Side-chain swaps in a nanobody against RidA

The nanobody covers a patch of the enamine deaminase RidA, from Pseudomonadota, where a helix rich in charged side chains lies beside several loops. All structures and binding effects described here, however plausible, are computed predictions rather than measurements.

Target sequence: MTDIKRFDTDLRMSQAVVHAQTVYLAGQCGTAHAPIDVQTREALAKVDHHLAAVGSDKTWLLTVTIWLVSIVDYDAVNTVWDAWMPPGAAPARSCGEVQIGGDGYDIEIICTAALP

Starting nanobody: EVQLVESGGGLVQPGGSLRLSCAASGRIPSFQLMAWYRQAPGKGRELVAGITAFDYTKYADSVKGRFTISRDNAKNTLYLQMNSLRPEDTAVYYCAAEGKIFPFNRFDDEDSFDYWGQGTLVTVSS

Folding the sequences together gives this model.
Amino acid sequence: MTDIKRFDTDLRMSQAVVHAQTVYLAGQCGTAHAPIDVQTREALAKVDHHLAAVGSDKTWLLTVTIWLVSIVDYDAVNTVWDAWMPPGAAPARSCGEVQIGGDGYDIEIICTAALP
Amino acid sequence: EVQLVESGGGLVQPGGSLRLSCAASGRIPSFQLMAWYRQAPGKGRELVAGITAFDYTKYADSVKGRFTISRDNAKNTLYLQMNSLRPEDTAVYYCAAEGKIFPFNRFDDEDSFDYWGQGTLVTVSS
């Protein structure tokens, strides 16, 4: 089936797009200038929210890309990530340094997931 | 639909204290930003304090050490404890809440907030 479903859509983007049993989330950030652990928790909470809104959850994650402004934050991000991730459900994850659009954002999390 | 109703404003002497409350009706997601803004006569509206769902707070420099923002998620209520009030704190105080789940959150951008209360007047005068 070729239907494309779009969720929370404005003129520029959708927060979630569903096609062929796959969920594609827009990148999620936290609050500008907050400490990295806060930004990470907030971004992951938004991932949880958008997955739930389409009938999925983090145990169905396929890929996750993490953009960091600075790699020095890698261990702090992983501490939050490891507490959030269910055992046995880790996705294909990549993490690298990227200049994120907008001042004060230190992390962006980009996900795809399956539909149950 | 979310509605925000502020209370607790009034007339107070310099050095006094007030506690503002903002009761929210409807559903506000636990990770939303909430904030207090104020608008003094003849001035633009400015951020006073903000709080995230994970209790990270931000304050305007002019109120740091005097004001404390907090929230009670069980009651869907935002608070602003204002101590050591000064005449320059005289303003209408507005409660604001983020309605949409945006990929980018900022306290200092009014466009981040979809819901606004009607405001409560605080007058600091001798």
């Amino acid at each position: 089936m070729t239907d494309i479903k779009r969720f929370d859509t404005d003129l520029r983007m959708s927060q979630a797009v569903v096609h062929a049993q796959t969920v594609y989330l827009a990148g999620q950030c936290g609050t500008a200038h907050a400490p990295i652990d806060v930004q990470t928790r907030e971004a992951l909470a938004k991932v949880d929210h958008h997955l739930a809104a389409v009938g999925s959850d983090k145990t169905w994650l396929l890929t996750v890309t993490i953009w960091l402004v600075s790699i020095v934050d890698y261990d702090a991000v992983n501490t939050v990530w490891d507490a959030w991730m269910p055992p046995g459900a880790a996705p294909a994850r990549s993490c690298g340094e990227v200049q994120i659009g907008g001042d004060g954002y230190d992390i962006e999390i980009i996900c795809t997931a399956a539909l149950p | 639909e979310v509605q925000l109703v502020e209370s607790g404003g009034g007339l107070v002497q310099p050095g006094g204290s007030l506690r503002l409350s903002c009761a929210a009706s409807g559903r506000i997601p636990s990770f939303q930003l909430m904030a207090w803004y104020r608008q003094a006569p003849g001035k633009g509206r400015e951020l006073v304090a903000g709080i995230t769902a994970f209790d990270y707070t931000k304050y305007a420099d002019s109120v740091k050490g005097r004001f404390t923002i907090s929230r009670d998620n069980a009651k869907n209520t935002l608070y602003l404890q204002m101590n050591s009030l000064r005449p320059e704190d005289t303003a209408v105080y507005y409660c604001a809440a983020e309605g949409k789940i945006f990929p980018f959150n900022r306290f200092d951008d009014e466009d981040s907030f979809d819901y606004w209360g009607q405001g409560t007047l605080v007058t600091v005068s001798s």

Residues are numbered sequentially along each chain, not by an antibody scheme. At the start, the binder's CDR2 loop uses T52, F54 and Y56 to cover target residues between T31 and A45. Binder F31 in CDR1 and I101 in CDR3 lie farther along the helix, near target K46 and H49, while CDR3 residues 103 to 107 run along the target's loops.

The first variant carries F104R/N105D in CDR3, and the predicted change in binding is an increase. Binder R104 lies against target C29 and Y105, as the phenylalanine does, but adds a salt bridge with target E108 and a hydrogen bond to the backbone of target G101. Binder D105 turns a hydrogen bond with target K46 into a salt bridge and gains a backbone bond with target G30. The backbone of binder P103 also reaches K46. Both new charges find opposite partners, which probably explains the gain, though their shares cannot be separated. Both swaps are carried forward.

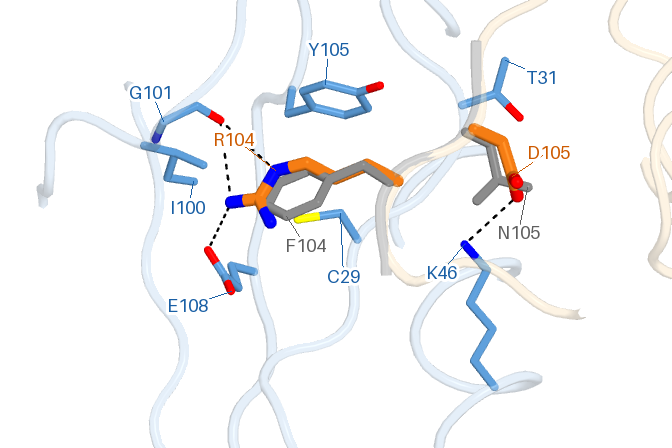
F104R/N105D, with old side chains in gray, new ones in orange and target residues, including K46, G101 and E108, in blue. Throughout, dashed lines are the polar contacts of just the one model drawn; a bond that most other predictions lack is treated as absent in the text.

When T52Y/I101Y is introduced into the best design so far, predicted binding declines steeply. Binder T52 hydrogen-bonds to target E42, and binder I101 rests on target K46, H49 and H50. The variant cannot be placed reliably on the target, so its contacts are unknown. A tyrosine ring may be too bulky at either site.

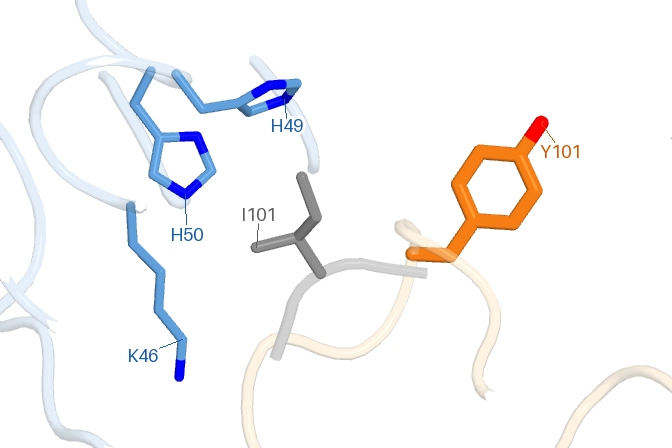
I101Y, laid onto the earlier design's pose, beside target K46, H49 and H50.

Comparing F54I/D105L with the best design so far gives the latter a large predicted advantage. Binder F54 lies over target R41 and E42, while binder D105 pairs with target K46. No dependable complex emerges after the swaps. Leucine cannot form that salt bridge, a likely cost, but the branched isoleucine at 54 may also fit poorly.

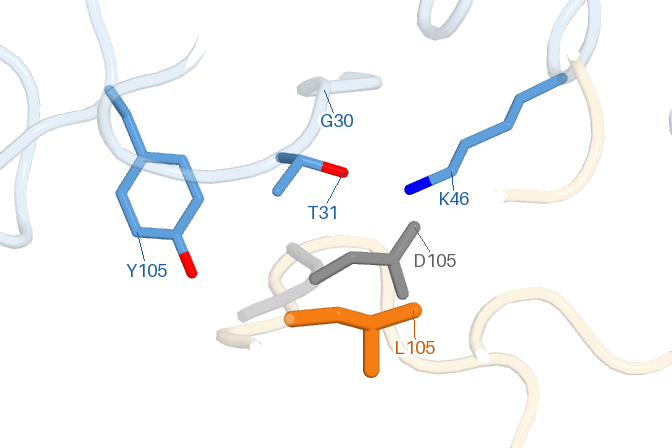
D105L among target G30, T31, K46 and Y105.

Next comes D105L/R106Y, and relative to the best design so far, modelled binding deteriorates sharply. Besides the aspartate, this removes binder R106, which hydrogen-bonds to target Y105 and the backbone of target D103. The new arrangement is uncertain. Two poor variants now share D105L, which casts suspicion on it, although neither tests it alone.

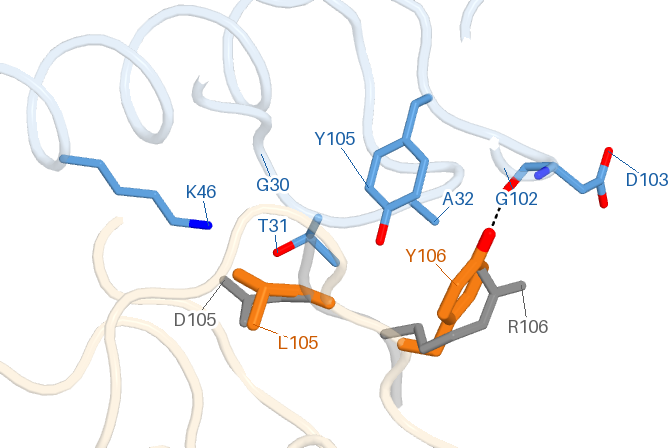
D105L/R106Y with target A32, K46, D103 and Y105.

As a result of Y56R/R104K, expected affinity decreases greatly. Binder Y56 covers target A34, P35 and V38, a nonpolar patch that seems ill suited to arginine. Lysine preserves the charge at binder position 104, but it is shorter than arginine and may not reach both target E108 and G101. Without a trustworthy model of the variant, either explanation remains open.

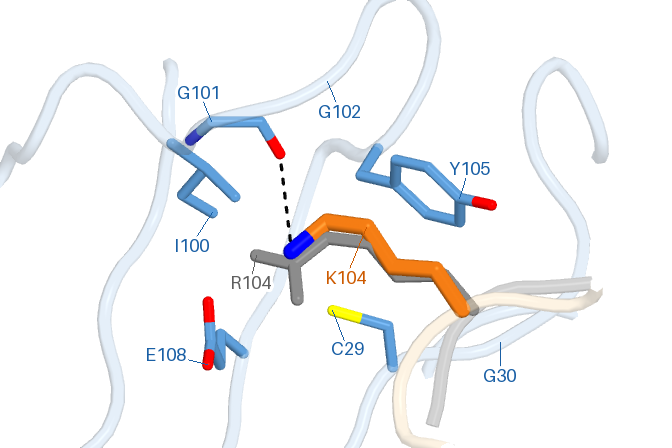
R104K near target C29, G101, Y105 and E108.

With P103H/R104I, computed binding falls far below that of the best design so far. Binder P103 sits against target Q15 and bonds through its backbone to target C29 and K46. Histidine may disturb that fit, and isoleucine cannot reproduce the polar contacts of binder R104. How this variant would sit is unresolved.

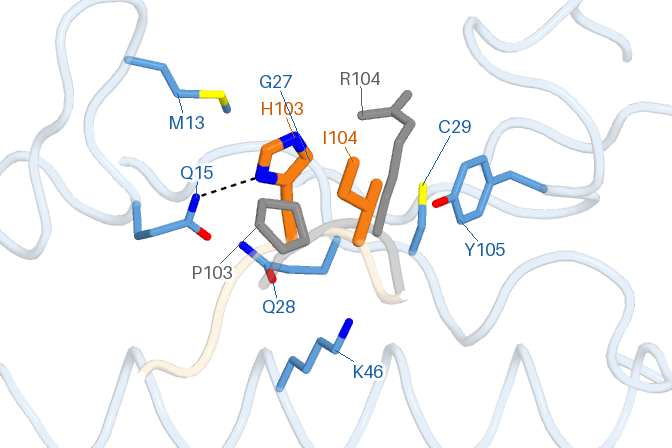
P103H/R104I with target Q15, C29, K46 and Y105.

For R106H/F107S, the predicted change in binding is a large decrease. In the best design so far, binder R106 leans on target A32 while making its hydrogen bonds, and binder F107 covers target T31. The variant has no reliable placement from which to read new contacts. Histidine may lack the arginine's reach, or the small, polar serine may leave T31 uncovered.

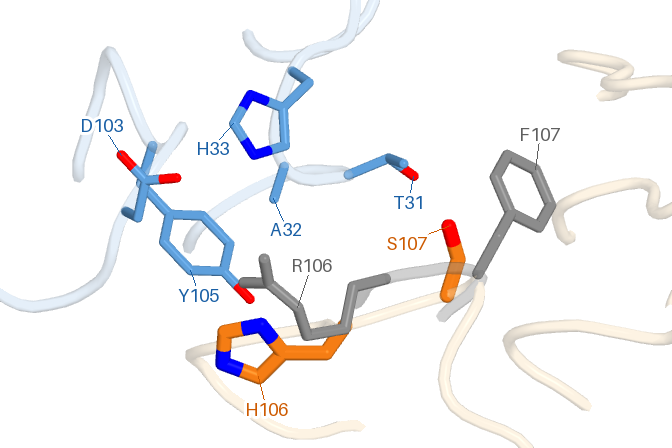
R106H/F107S beside target T31, A32, D103 and Y105.

When P103A is introduced on its own, modelled binding declines. Alanine retains both backbone hydrogen bonds, to target C29 and K46, and touches target Q28 in place of Q15. Since those bonds survive, proline's advantage probably comes from its ring, which supplies packing and restricts the shape of CDR3. The proline stays.

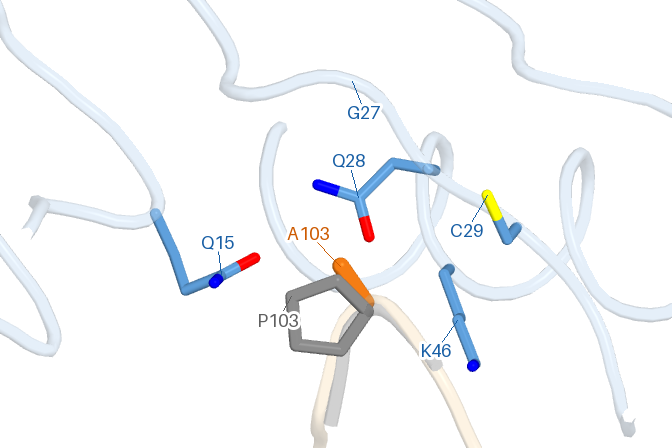
P103A with target Q15, Q28, C29 and K46.

Setting Y56V against the best design so far leaves the variant far behind in predicted binding. Valine is nonpolar, but it is probably too short to span target A34, P35 and V38 as the tyrosine does, although its actual contacts cannot be established. This single swap shows that a change at binder position 56 is enough to upset the modelled complex.

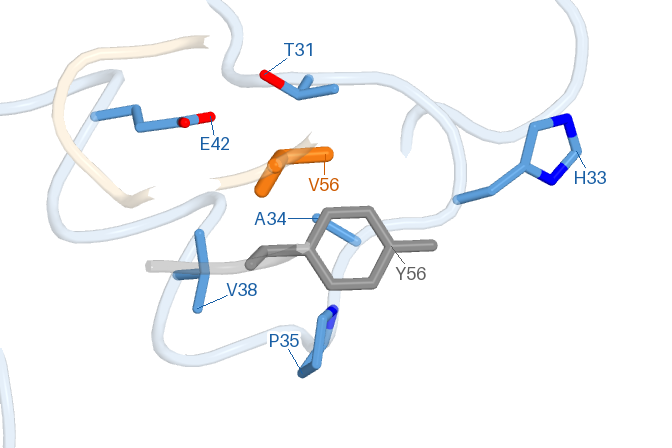
Y56V beside target A34, P35 and V38.

The next variant is R106D, and relative to the best design so far, computed binding is about unchanged. Aspartate still touches target A32 but gives up the hydrogen bonds to target D103 and Y105. That even a charge reversal is tolerated suggests those bonds add little. It also points toward D105L and F107S in the earlier pairs, though a ring at binder position 106 could carry its own cost. With no clear gain, the binder keeps R106.

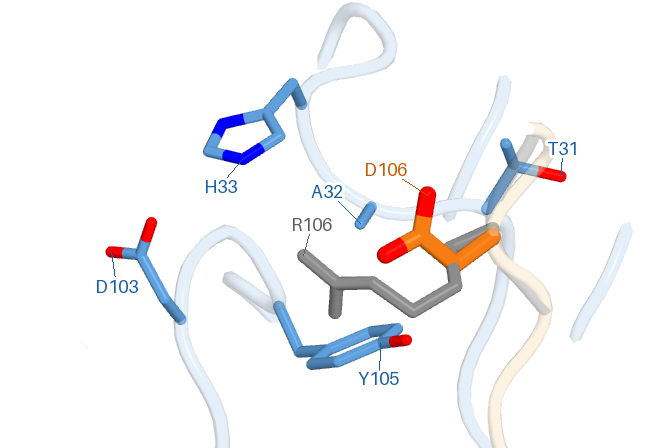
R106D near target A32, D103 and Y105.

As a result of T52S, predicted affinity increases. Serine keeps the hydroxyl that bonds to target E42 while shedding a methyl group and the contact with target T31. Nearby, binder Y56 gains a hydrogen bond to the backbone of target H33. The smaller side chain may let CDR2 settle more comfortably, which would also fit the poor result of the pair containing T52Y. The swap is carried forward.

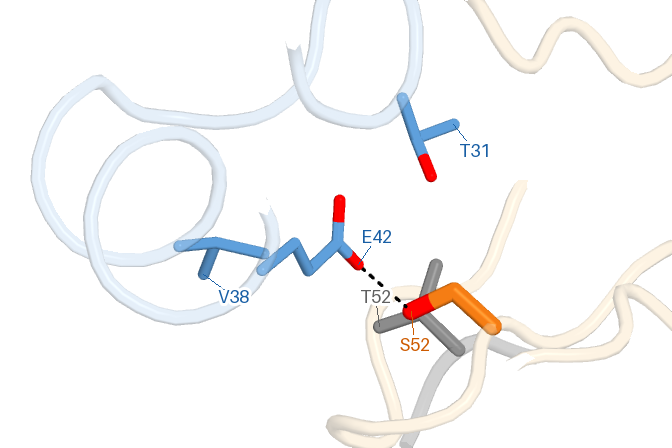
T52S with target T31, V38 and E42.

With L33G/D105W, expected binding deteriorates greatly versus the best design so far. Binder L33 in CDR1 only grazes target T31, and glycine there makes no lasting contact. Binder W105 spreads over target G30, T31, E42 and K46 and keeps the backbone bond with target A32, but it loses the salt bridge and the bonds with target G30 and Y105. Elsewhere, binder F54 parts from target R41, binder I101 parts from target K46, and binder Y56 loses its new hydrogen bond. The bulky ring seems a poor trade for the aspartate, although glycine may also loosen CDR1.

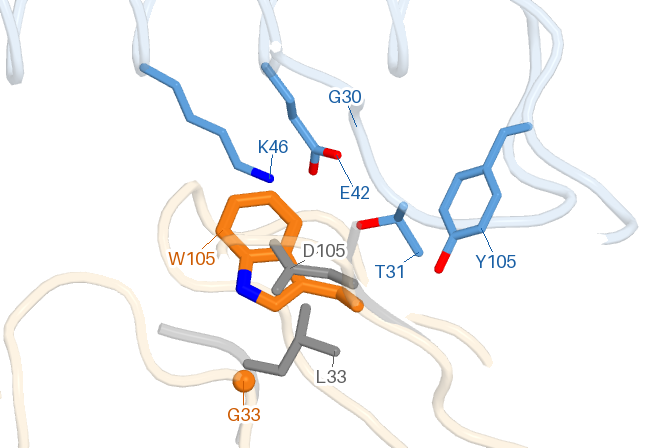
L33G/D105W with target G30, T31, E42 and K46.

For F54K/F102Q, the computed change in binding is an increase. Binder K54 stays against target R41 and E42, leaves target A45, and adds a hydrogen bond from its backbone to E42. Binder Q102 makes the same backbone bond to target K46 as the phenylalanine. Binder S52 now touches target T31, while binder F31 loses target A45 and H49, and binder Y56 loses its bond to target H33. These mixed changes do not clearly explain the gain. Polar side chains may suit the charged helix better, but neither swap can be credited alone. Both are carried forward.

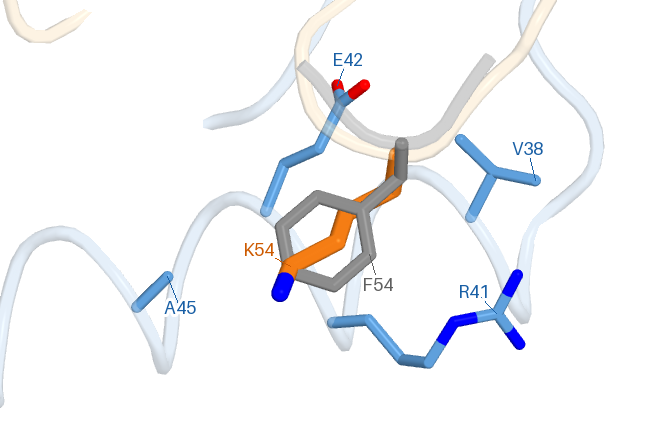
F54K beside target V38, R41, E42 and A45.

When E98A/F107L is introduced into the best design so far, predicted binding declines sharply. Binder E98 has no consistent contact with the target, whereas binder F107 rests on target T31. The variant's position on the target is uncertain. Leucine may be an inadequate substitute for the flat ring, or the glutamate may help to shape CDR3 from outside the interface.

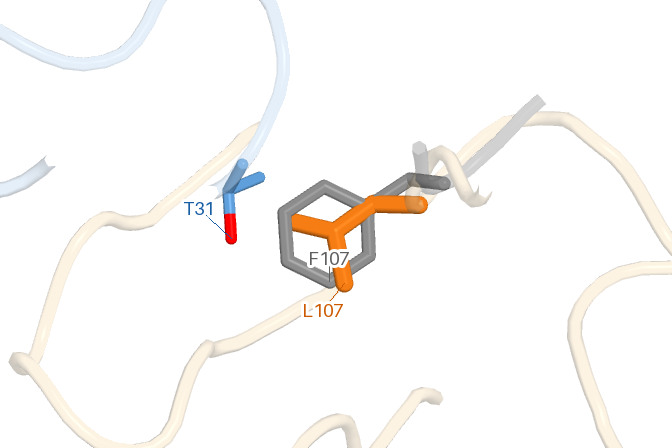
F107L, laid onto the earlier design's pose, next to target T31.

Weighing Y56P/F107Y against the best design so far, the predictions strongly favor the existing design. There, binder Y56 lies across target T31, H33, A34 and P35, and binder F107 also meets T31. No credible complex is found for the variant. Proline removes the aromatic ring and may bend CDR2, a cost in keeping with the result for Y56V, but the added hydroxyl at 107 could also interfere.

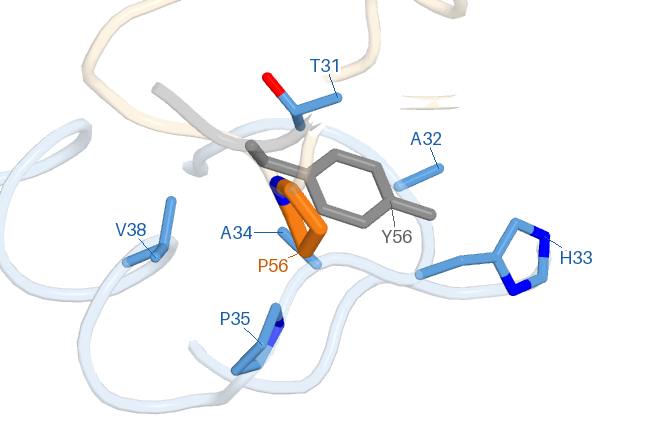
Y56P, laid onto the earlier design's pose, with target T31, H33, A34 and P35.

The best design overall carries T52S/F54K/F102Q/F104R/N105D. Its predicted binding is far better than that of the start, and its interface is modelled with moderate confidence.

Final nanobody: EVQLVESGGGLVQPGGSLRLSCAASGRIPSFQLMAWYRQAPGKGRELVAGISAKDYTKYADSVKGRFTISRDNAKNTLYLQMNSLRPEDTAVYYCAAEGKIQPRDRFDDEDSFDYWGQGTLVTVSS

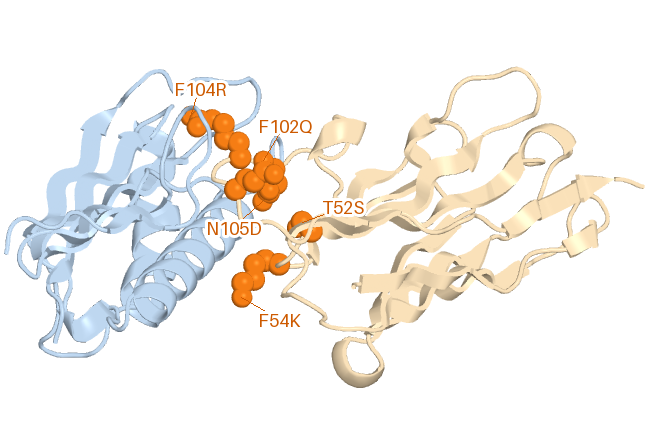
The whole final complex, with the target in pale blue, the binder in pale orange and the side chains that differ from the start as orange spheres.

Against this target, the predictions favor a CDR3 that bonds to the backbone of target C29, G30 and A32 and matches the charges on either side. That means arginine at binder position 104 for target E108, aspartate at 105 for target K46, and proline at 103, probably to hold the loop's shape. In CDR2, they favor a small hydroxyl side chain at 52 for target E42 and a tyrosine at 56 over target A34 and P35. Lysine at binder position 54 and glutamine at 102 are together preferred to two phenylalanines, while 106 accepts either arginine or aspartate.

The predictions argue against trimming binder P103 or Y56, each of which is costly as a single swap. On the less direct evidence of paired swaps, they also discourage large nonpolar side chains at binder position 105, added bulk at 52 and 101, and replacing R104 or F107, even with a similar residue.